A tyrosine on one of the target's helices stood out at the binding site, ringed by side chains from all three CDR loops of a nanobody. The target was an ArsR family transcriptional regulator from Cardiobacteriaceae.

Target sequence: MMQDAVRAYRRRAILSLLEYDSDYRLSLDMLDLCLEQTGQNITYDQLQTEIAWLEEQGYISRSHPSPNLTMVTLTDRGLEIARGKARAHGIRDLRPSELRDIEARR

Starting nanobody: QVQLVESGGGLVQVGGSLRLSCVVSGSVDNLMMMGWYRQAPGKRREMVADIFLSGLTFYAGSVKGRFTISRDNAKKTSYLQMNNVKPEDTGVYYCRLLSFITYWGQGTQVTVSS

Folding the sequences together gives this model.
């Protein structure tokens, strides 16, 4: 129960960081750094678990442009979730105030 | 409602200095990352600087050593100190905030005159 809420929070943070990037993609190492520097307490193994889950759901994709580099990219569906266009089981819902702020983008 | 309000833009001479400020108003869960982007006429919007909640910073190569980003978490404010400005720095500067969603300011014009 508490573990599920923590995972949902982490998954939202991951999608949020990817959406923040102008190309909607970050290396796995950069994601790990960004999560640490934004106060998300997650180990590298935990990050890999959440990335695998997010890919299985179709919210991100992984690619390996070189042997030691893993890139994580939002899919179209993942972008919709990141921007509050849809909800996803296992990912923190956006609060009503956050949704209003997206819609008040003017 | 969350709003990002930029200030400090204007006309500045080549080689001069200018300080931009961005105040976050409204209630947000946390200030995960704050940053500055800019857009020159006919060019794509580009990252200038980002600062994490921790205080760690990243800069575009074109501004590194000349610009400094900082933040005051108690005031929910970020600052961009622009030193030794060049004509290429001319553009609209946008404040950006990440708090689970990305917020943008409306932009403030910086014009570097020779």
């Amino acid at each position: 129960m508490m573990q599920d809420a923590v995972r949902a929070y982490r998954r939202r943070a991951i999608l949020s960081l990817l959406e923040y990037d102008s190309d909607y993609r970050l290396s796995l190492d950069m994601l790990d750094l960004c999560l640490e520097q934004t106060g998300q307490n997650i180990t590298y193994d935990q990050l890999q678990t959440e990335i695998a889950w997010l890919e299985e759901q179709g919210y991100i994709s992984r690619s390996h442009p070189s042997p030691n580099l893993t890139m994580v990219t939002l899919t179209d569906r993942g972008l919709e979730i990141a921007r509050g266009k849809a909800r996803a089981h296992g990912i923190r819902d956006l609060r009503p105030s956050e949704l209003r702020d997206i819609e008040a983008r003017r | 409602q969350v709003q990002l309000v930029e200030s400090g833009g204007g006309l500045v001479q080549v080689g001069g200095s200018l300080r931009l400020s961005c105040v976050v108003s409204g209630s947000v869960d946390n200030l995960m990352m704050m940053g500055w982007y800019r857009q020159a006429p006919g060019k794509r919007r580009e990252m200038v600087a980002d600062i994490f909640l921790s205080g760690l910073t990243f800069y575009a190569g074109s501004v590194k050593g000349r610009f400094t980003i900082s933040r005051d978490n108690a005031k929910k404010t970020s600052y961009l100190q622009m030193n030794n400005v060049k004509p290429e720095d001319t553009g609209v500067y946008y404040c950006r905030l990440l708090s689970f969603i990305t917020y943008w300011g409306q932009g403030t014009q910086v014009t570097v005159s020779s």

Numbering runs sequentially along each chain and follows no antibody scheme. The tyrosine, Tyr20, was met by the binder's Met33, Asp50, Arg96, Leu98 and Thr102. Elsewhere, CDR2 lay along the target's helix from Met30 to Thr38, and CDR3 reached the region from Arg92 to Ile102.

All structures and outcomes here are computed predictions, untested by experiment. Each variant was compared with the template, the best design up to that point.

## L98H

The predicted effect of L98H was a decline in affinity from the template. In CDR3, Leu98 had rested against the target's Ser16, Leu17 and Tyr20. Histidine hydrogen-bonded to Ser16 but let go of Leu17, and CDR2 lost contact with the target's Met30 and Leu33. Polar bonds apparently could not replace the nonpolar fit.

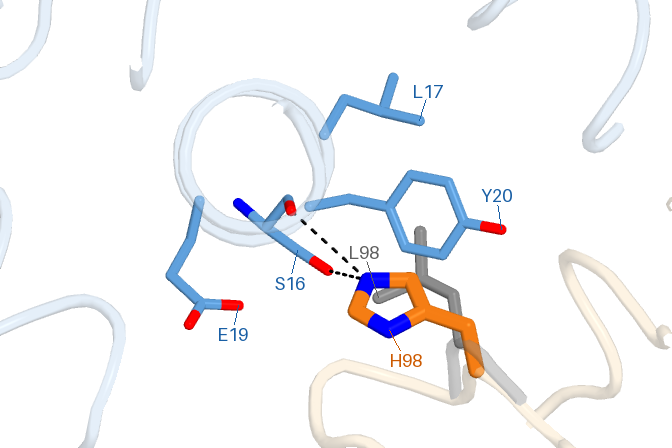
L98H beside the target's Ser16, Leu17 and Tyr20, with the old side chain gray, the new one orange and target residues blue. Throughout, dashed lines are the polar contacts of just the one model drawn; only those that persist from model to model count as bonds in the text.

## Y103D

Y103D was modelled as an affinity-neutral mutation. The CDR3 tyrosine had hydrogen-bonded to the target's Asp101, whereas aspartate formed a salt bridge with the target's Arg100. The binder's Asp29 meanwhile lost its own salt bridges. Gains and losses may have cancelled, and Tyr103 stayed.

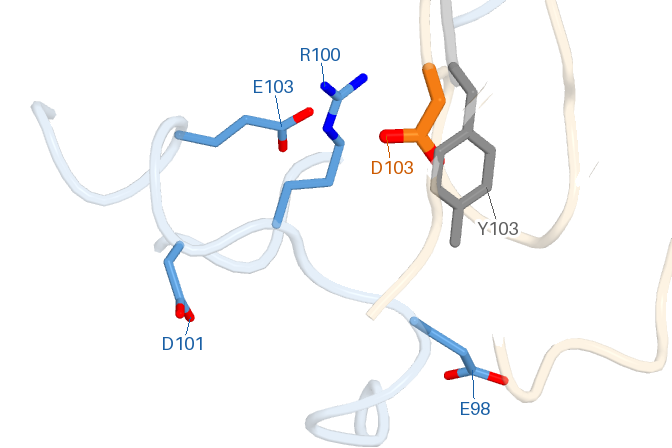
Y103D near the target's Arg100 and Asp101.

## M33Y

M33Y severely undermined the predicted interaction. The CDR1 methionine had touched the target's Tyr20, and tyrosine reached Leu17 as well. However, the binder's Phe52 and Phe58 parted from the target's Thr38 and Met30, respectively, suggesting that the ring was too bulky for this space.

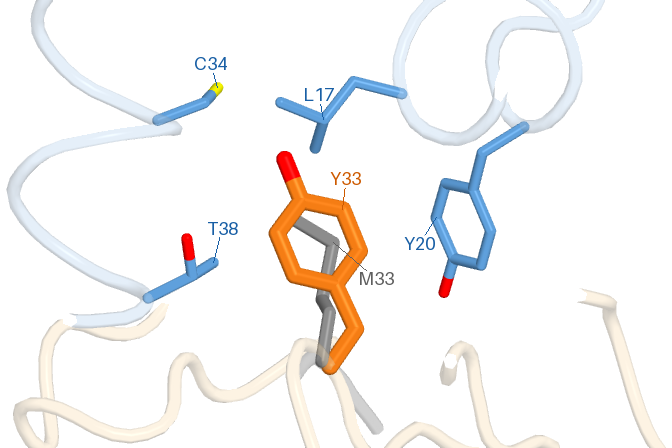
M33Y among the target's Leu17, Tyr20 and Thr38.

## F58W

Once F58W was introduced, the nanobody was predicted to bind neither more tightly nor more weakly. The larger CDR2 ring kept phenylalanine's contact with the target's Met30 and extended to Cys34. The extra bulk seemed tolerated but unrewarded, and Phe58 was retained.

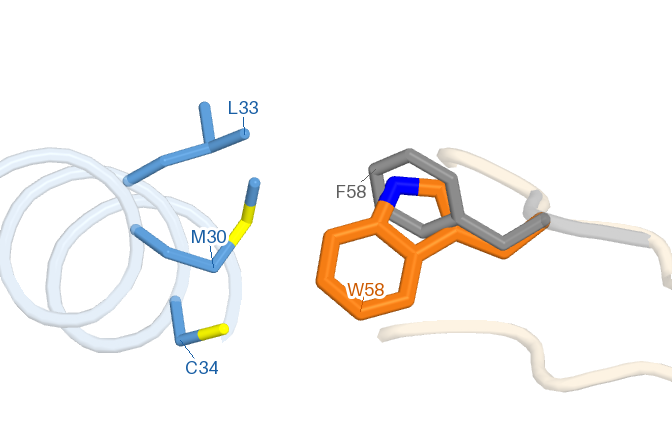
F58W beside the target's Met30 and Cys34.

## D29S

With D29S in place, the binder was predicted to outbind the template. In CDR1, Asp29 had formed salt bridges with the target's Arg92 and Arg95, but sat close to the like charge of Glu98. Serine hydrogen-bonded to both Arg92 and Glu98. A neutral hydroxyl, able to donate and accept, probably suited this mixture of charges better. This variant became the template.

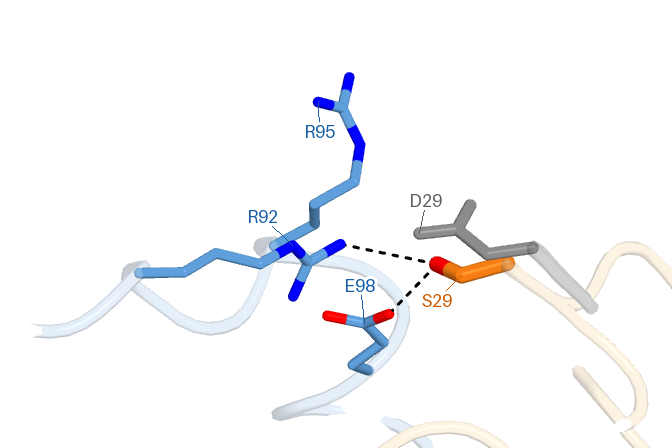
D29S facing the target's Arg92, Arg95 and Glu98.

## L53I, L56R and I101T

Predicted binding was impaired when L53I, L56R and I101T were combined. The new CDR2 side chains kept their predecessors' neighbors on the target: Thr38 for Ile53, and Leu33 and Gln37 for Arg56. In CDR3, Thr101 hydrogen-bonded to the backbone of the target's Glu98 but gave up its Ile102. Lost hydrophobic contact was a plausible cause, though no mutation was isolated.

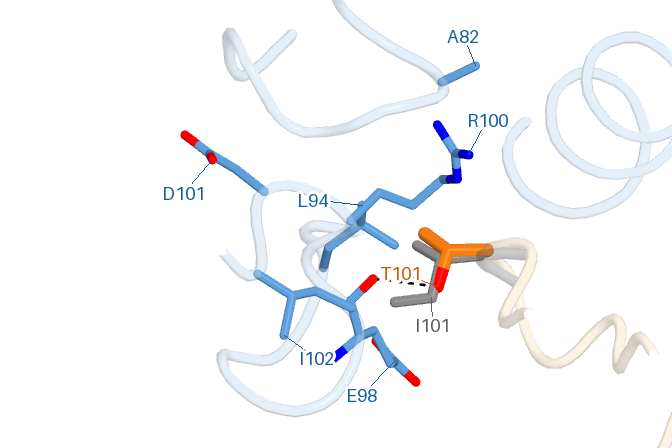
I101T near the target's Leu94, Glu98 and Ile102.

## L56P

For L56P, the prediction was a fall in affinity. Leucine had spanned the target's Leu33 and Gln37, while proline reached only Gln37, and the binder's Phe52 slipped off the target's Thr38. Proline restricts the backbone and lacks an amide hydrogen, so it may have disturbed the shape of CDR2.

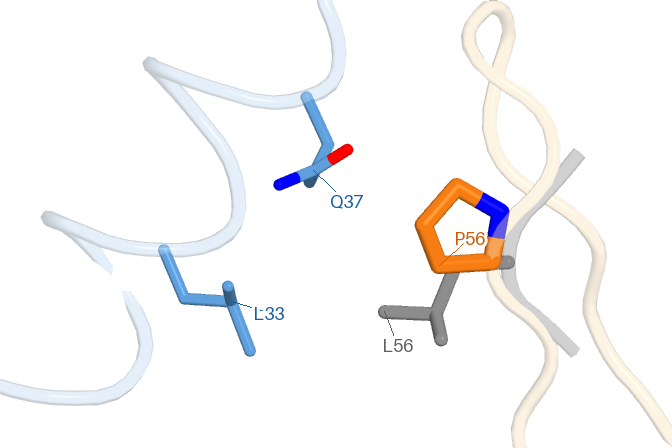
L56P beside the target's Leu33 and Gln37.

## M33I

In the modelled complex, M33I was an affinity-enhancing mutation, and it was carried forward. Isoleucine lay against the target's Tyr20 as methionine had, and the binder's Asp50 settled against the same ring. The contacts changed little, but a compact, less flexible side chain may have fitted where tyrosine had not.

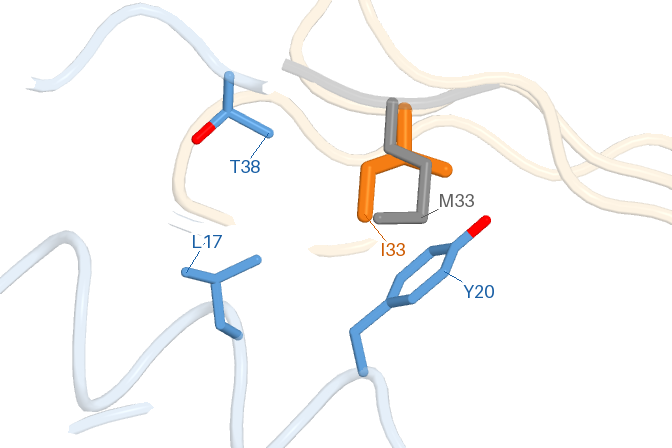
M33I next to the target's Leu17 and Tyr20.

## I101L

I101L reinforced the predicted interaction and joined the template. Leucine preserved isoleucine's contacts with the target's Leu94, Glu98 and Ile102, and added Arg83. Branching farther from the backbone probably let it fill this patch more fully while remaining hydrophobic.

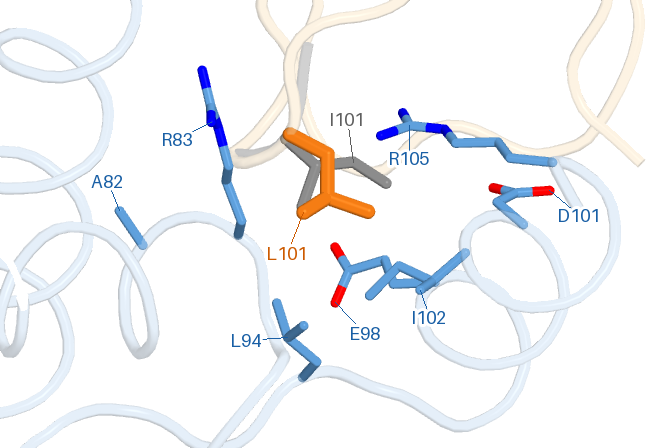
I101L among the target's Arg83, Leu94, Glu98 and Ile102.

## M34T

After M34T, the nanobody was expected to be a weaker binder. Both methionine and threonine at this CDR1 position only grazed the target's Tyr20, so direct contacts did not explain the result. The binder's Leu101 lost the target's Arg83, hinting at an indirect effect on loop placement.

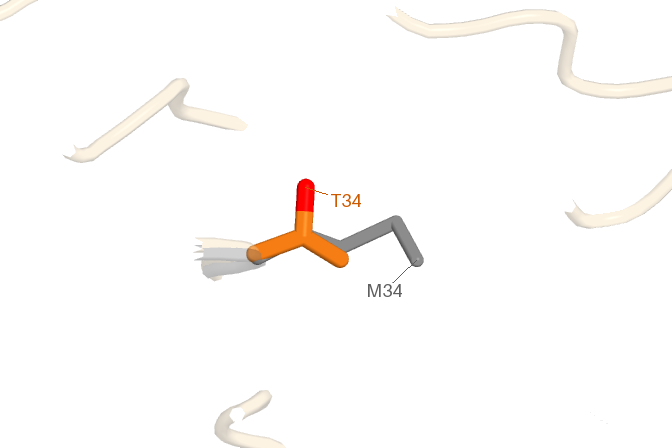
M34T, with no target residue near enough to be drawn.

## S54K, L56K and T102S

Carrying S54K, L56K and T102S, the binder appeared to surpass the template in predicted affinity, and all three were kept. In CDR2, Lys54 retained the backbone-to-backbone bond with the target's Gln37 but lost serine's additional hydrogen bond. Lys56 left the target's Leu33 and bonded to Gln37 through its backbone. In CDR3, Ser102 gave up threonine's contacts with the target's Glu19 and Tyr20, keeping a backbone bond to Arg105. These exchanges offered no clear explanation, and no single mutation could be credited.

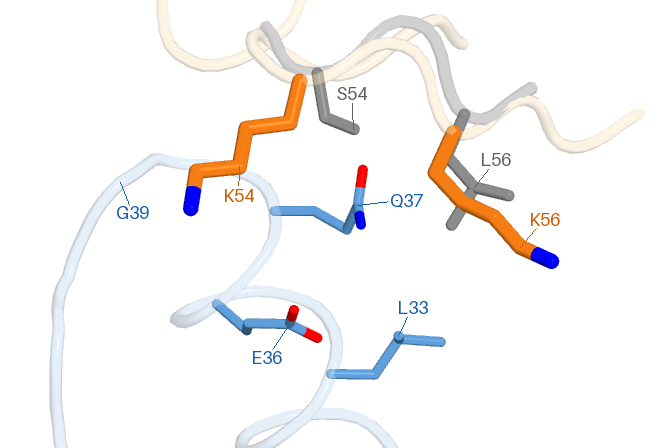
S54K and L56K along the target's Leu33, Glu36 and Gln37.

## L98I

In terms of predicted binding, the L98I variant was impaired. Isoleucine held the target's Tyr20 but lost leucine's contacts with Ser16 and Leu17, and the binder's Leu101 drew away from the target's Arg83 and Leu94. Together with the histidine result, this suggested that position 98 needed leucine's shape as well as its nonpolar character.

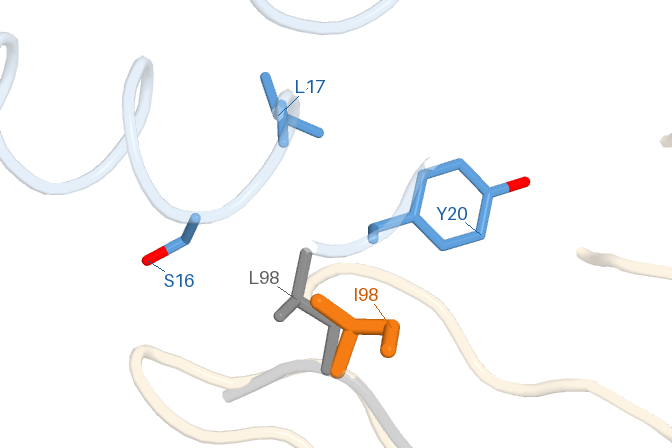
L98I beside the target's Ser16, Leu17 and Tyr20.

## S29N, D50N and F58Y

S29N, D50N and F58Y together brought a steep decline in computed affinity. Asn29 had no stable partner, where serine had bonded to the target's Arg92 and Glu98. Asn50 exchanged the target's Tyr20 for Gln37, and Tyr58 moved from its Met30 to Thr38. Such changes implied a shifted binding pose, although the mutation responsible could not be identified.

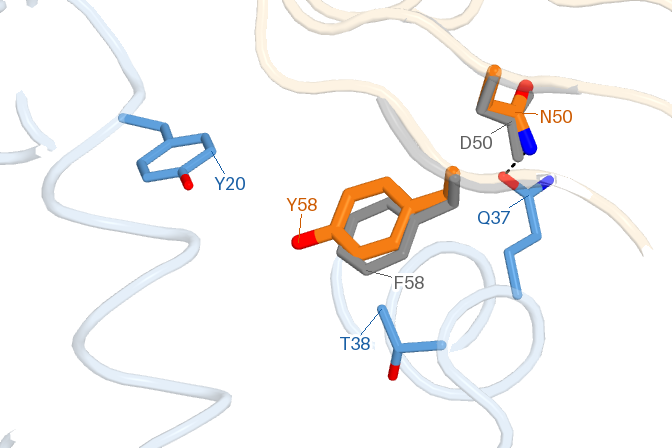
F58Y and D50N near the target's Tyr20, Gln37 and Thr38, with the old binder laid onto the new pose.

## M32V

M32V was predicted to be affinity-reducing. The CDR1 methionine had stretched across the target's Ala13, Leu17 and Thr38, but valine reached only Thr38. Backbone bonds from the binder's Leu53 and Phe100, to the target's Gln37 and Ser16 respectively, also disappeared. Methionine's length probably helped seat the binder across both helices.

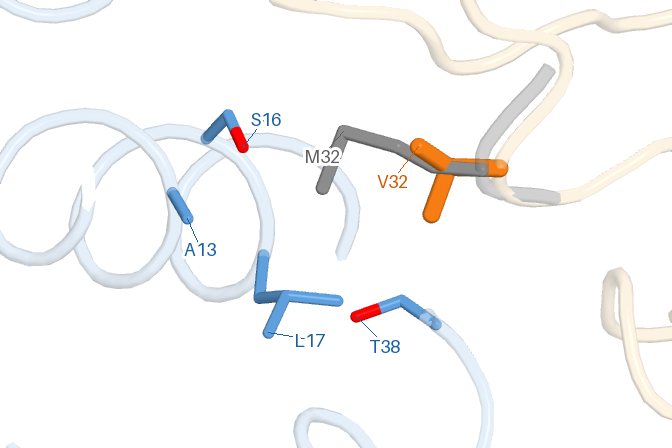
M32V among the target's Ala13, Leu17 and Thr38.

## F100K

With F100K, the predicted interaction was badly undermined. In CDR3, Phe100 had nestled among the target's Tyr9, Arg12, Ala13 and Arg92. The lysine variant could not be placed reliably, so its contacts were unknown. Removing the ring and bringing a positive charge toward the arginines were both likely liabilities.

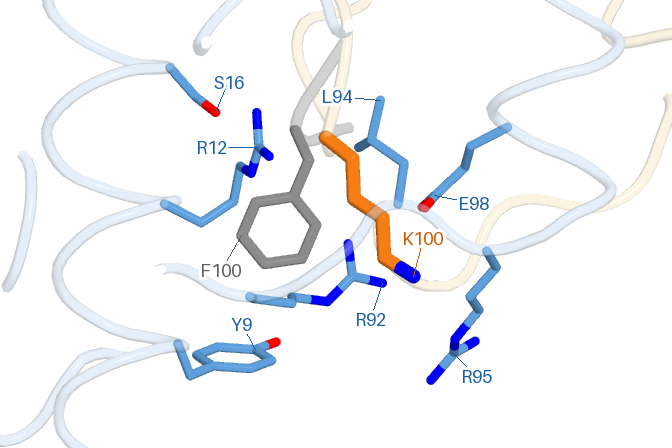
F100K near the target's Tyr9, Arg12 and Arg92, with the variant laid onto the earlier design's pose.

## I33M, K54S and S102T

Once I33M, K54S and S102T restored the starting residues at these positions, the nanobody became a weaker binder in the model. Met33 still touched the target's Tyr20, while Ser54 and Thr102 regained hydrogen bonds to its Gln37 and Glu19, respectively. Yet the binder's Leu53 and Lys56 lost their backbone bonds to Gln37. The result agreed with the earlier benefit of Ile33, without separating the three mutations.

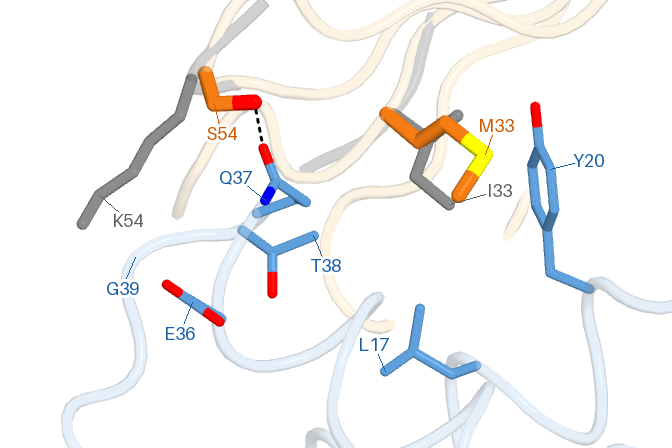
K54S and I33M near the target's Tyr20, Gln37 and Thr38.

## N30K

With N30K in place, the binder appeared to match the template in predicted affinity. The CDR1 asparagine had only brushed the target's Tyr9, Thr38 and Gln40, whereas lysine hydrogen-bonded to the Thr38 backbone. A bond at this apparently peripheral position seemed to add little, and Asn30 remained.

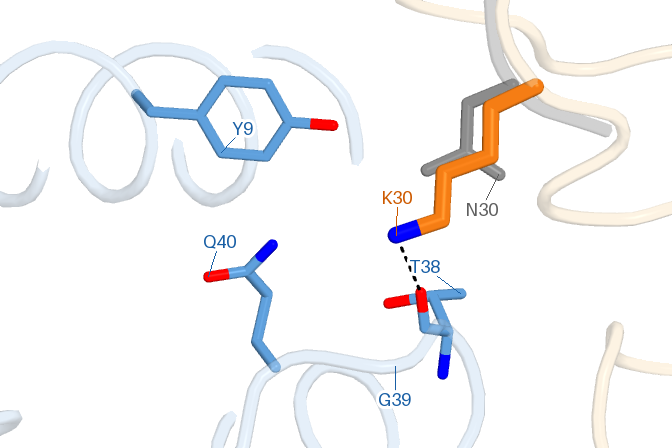
N30K near the target's Tyr9, Thr38 and Gln40.

## The resulting design

The best design carried D29S, M33I, S54K, L56K, I101L and T102S. Its interface was modelled with confidence, and its predicted binding was far better than that of the starting nanobody.

Final sequence: QVQLVESGGGLVQVGGSLRLSCVVSGSVSNLMIMGWYRQAPGKRREMVADIFLKGKTFYAGSVKGRFTISRDNAKKTSYLQMNNVKPEDTGVYYCRLLSFLSYWGQGTQVTVSS

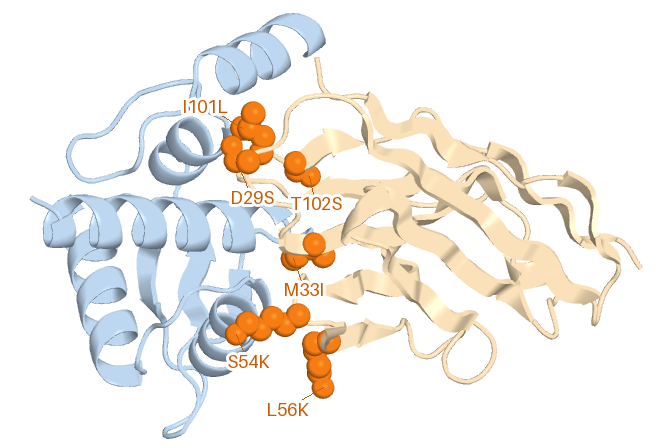
The final complex, with the target pale blue, the binder pale orange and side chains that differ from the start as orange spheres.

## What the target wants

The predictions favored closely fitted hydrophobic side chains at the heart of the interface. The target's Tyr20 was best served by a compact isoleucine at binder position 33 and a leucine at 98 that also reached Ser16 and Leu17. The binder's long Met32 bridged the helices, its Phe100 supplied a ring beside the target's Tyr9 and arginines, and its Leu101 covered the patch around the target's Leu94 and Ile102.

Among polar contacts, the predictions favored a small neutral hydroxyl at binder position 29, between the target's Arg92 and Glu98. The best design also kept Asp50 bonded to the target's Tyr20 and the CDR2 backbone bonded to its Gln37. Binder positions 30, 58 and 103 each tolerated a substitution.

The predictions argued against bulk at binder position 33, shortening at 32, threonine at 34, proline at 56, histidine or isoleucine at 98, and lysine at 100. An added hydrogen bond or salt bridge was no guarantee of better predicted binding.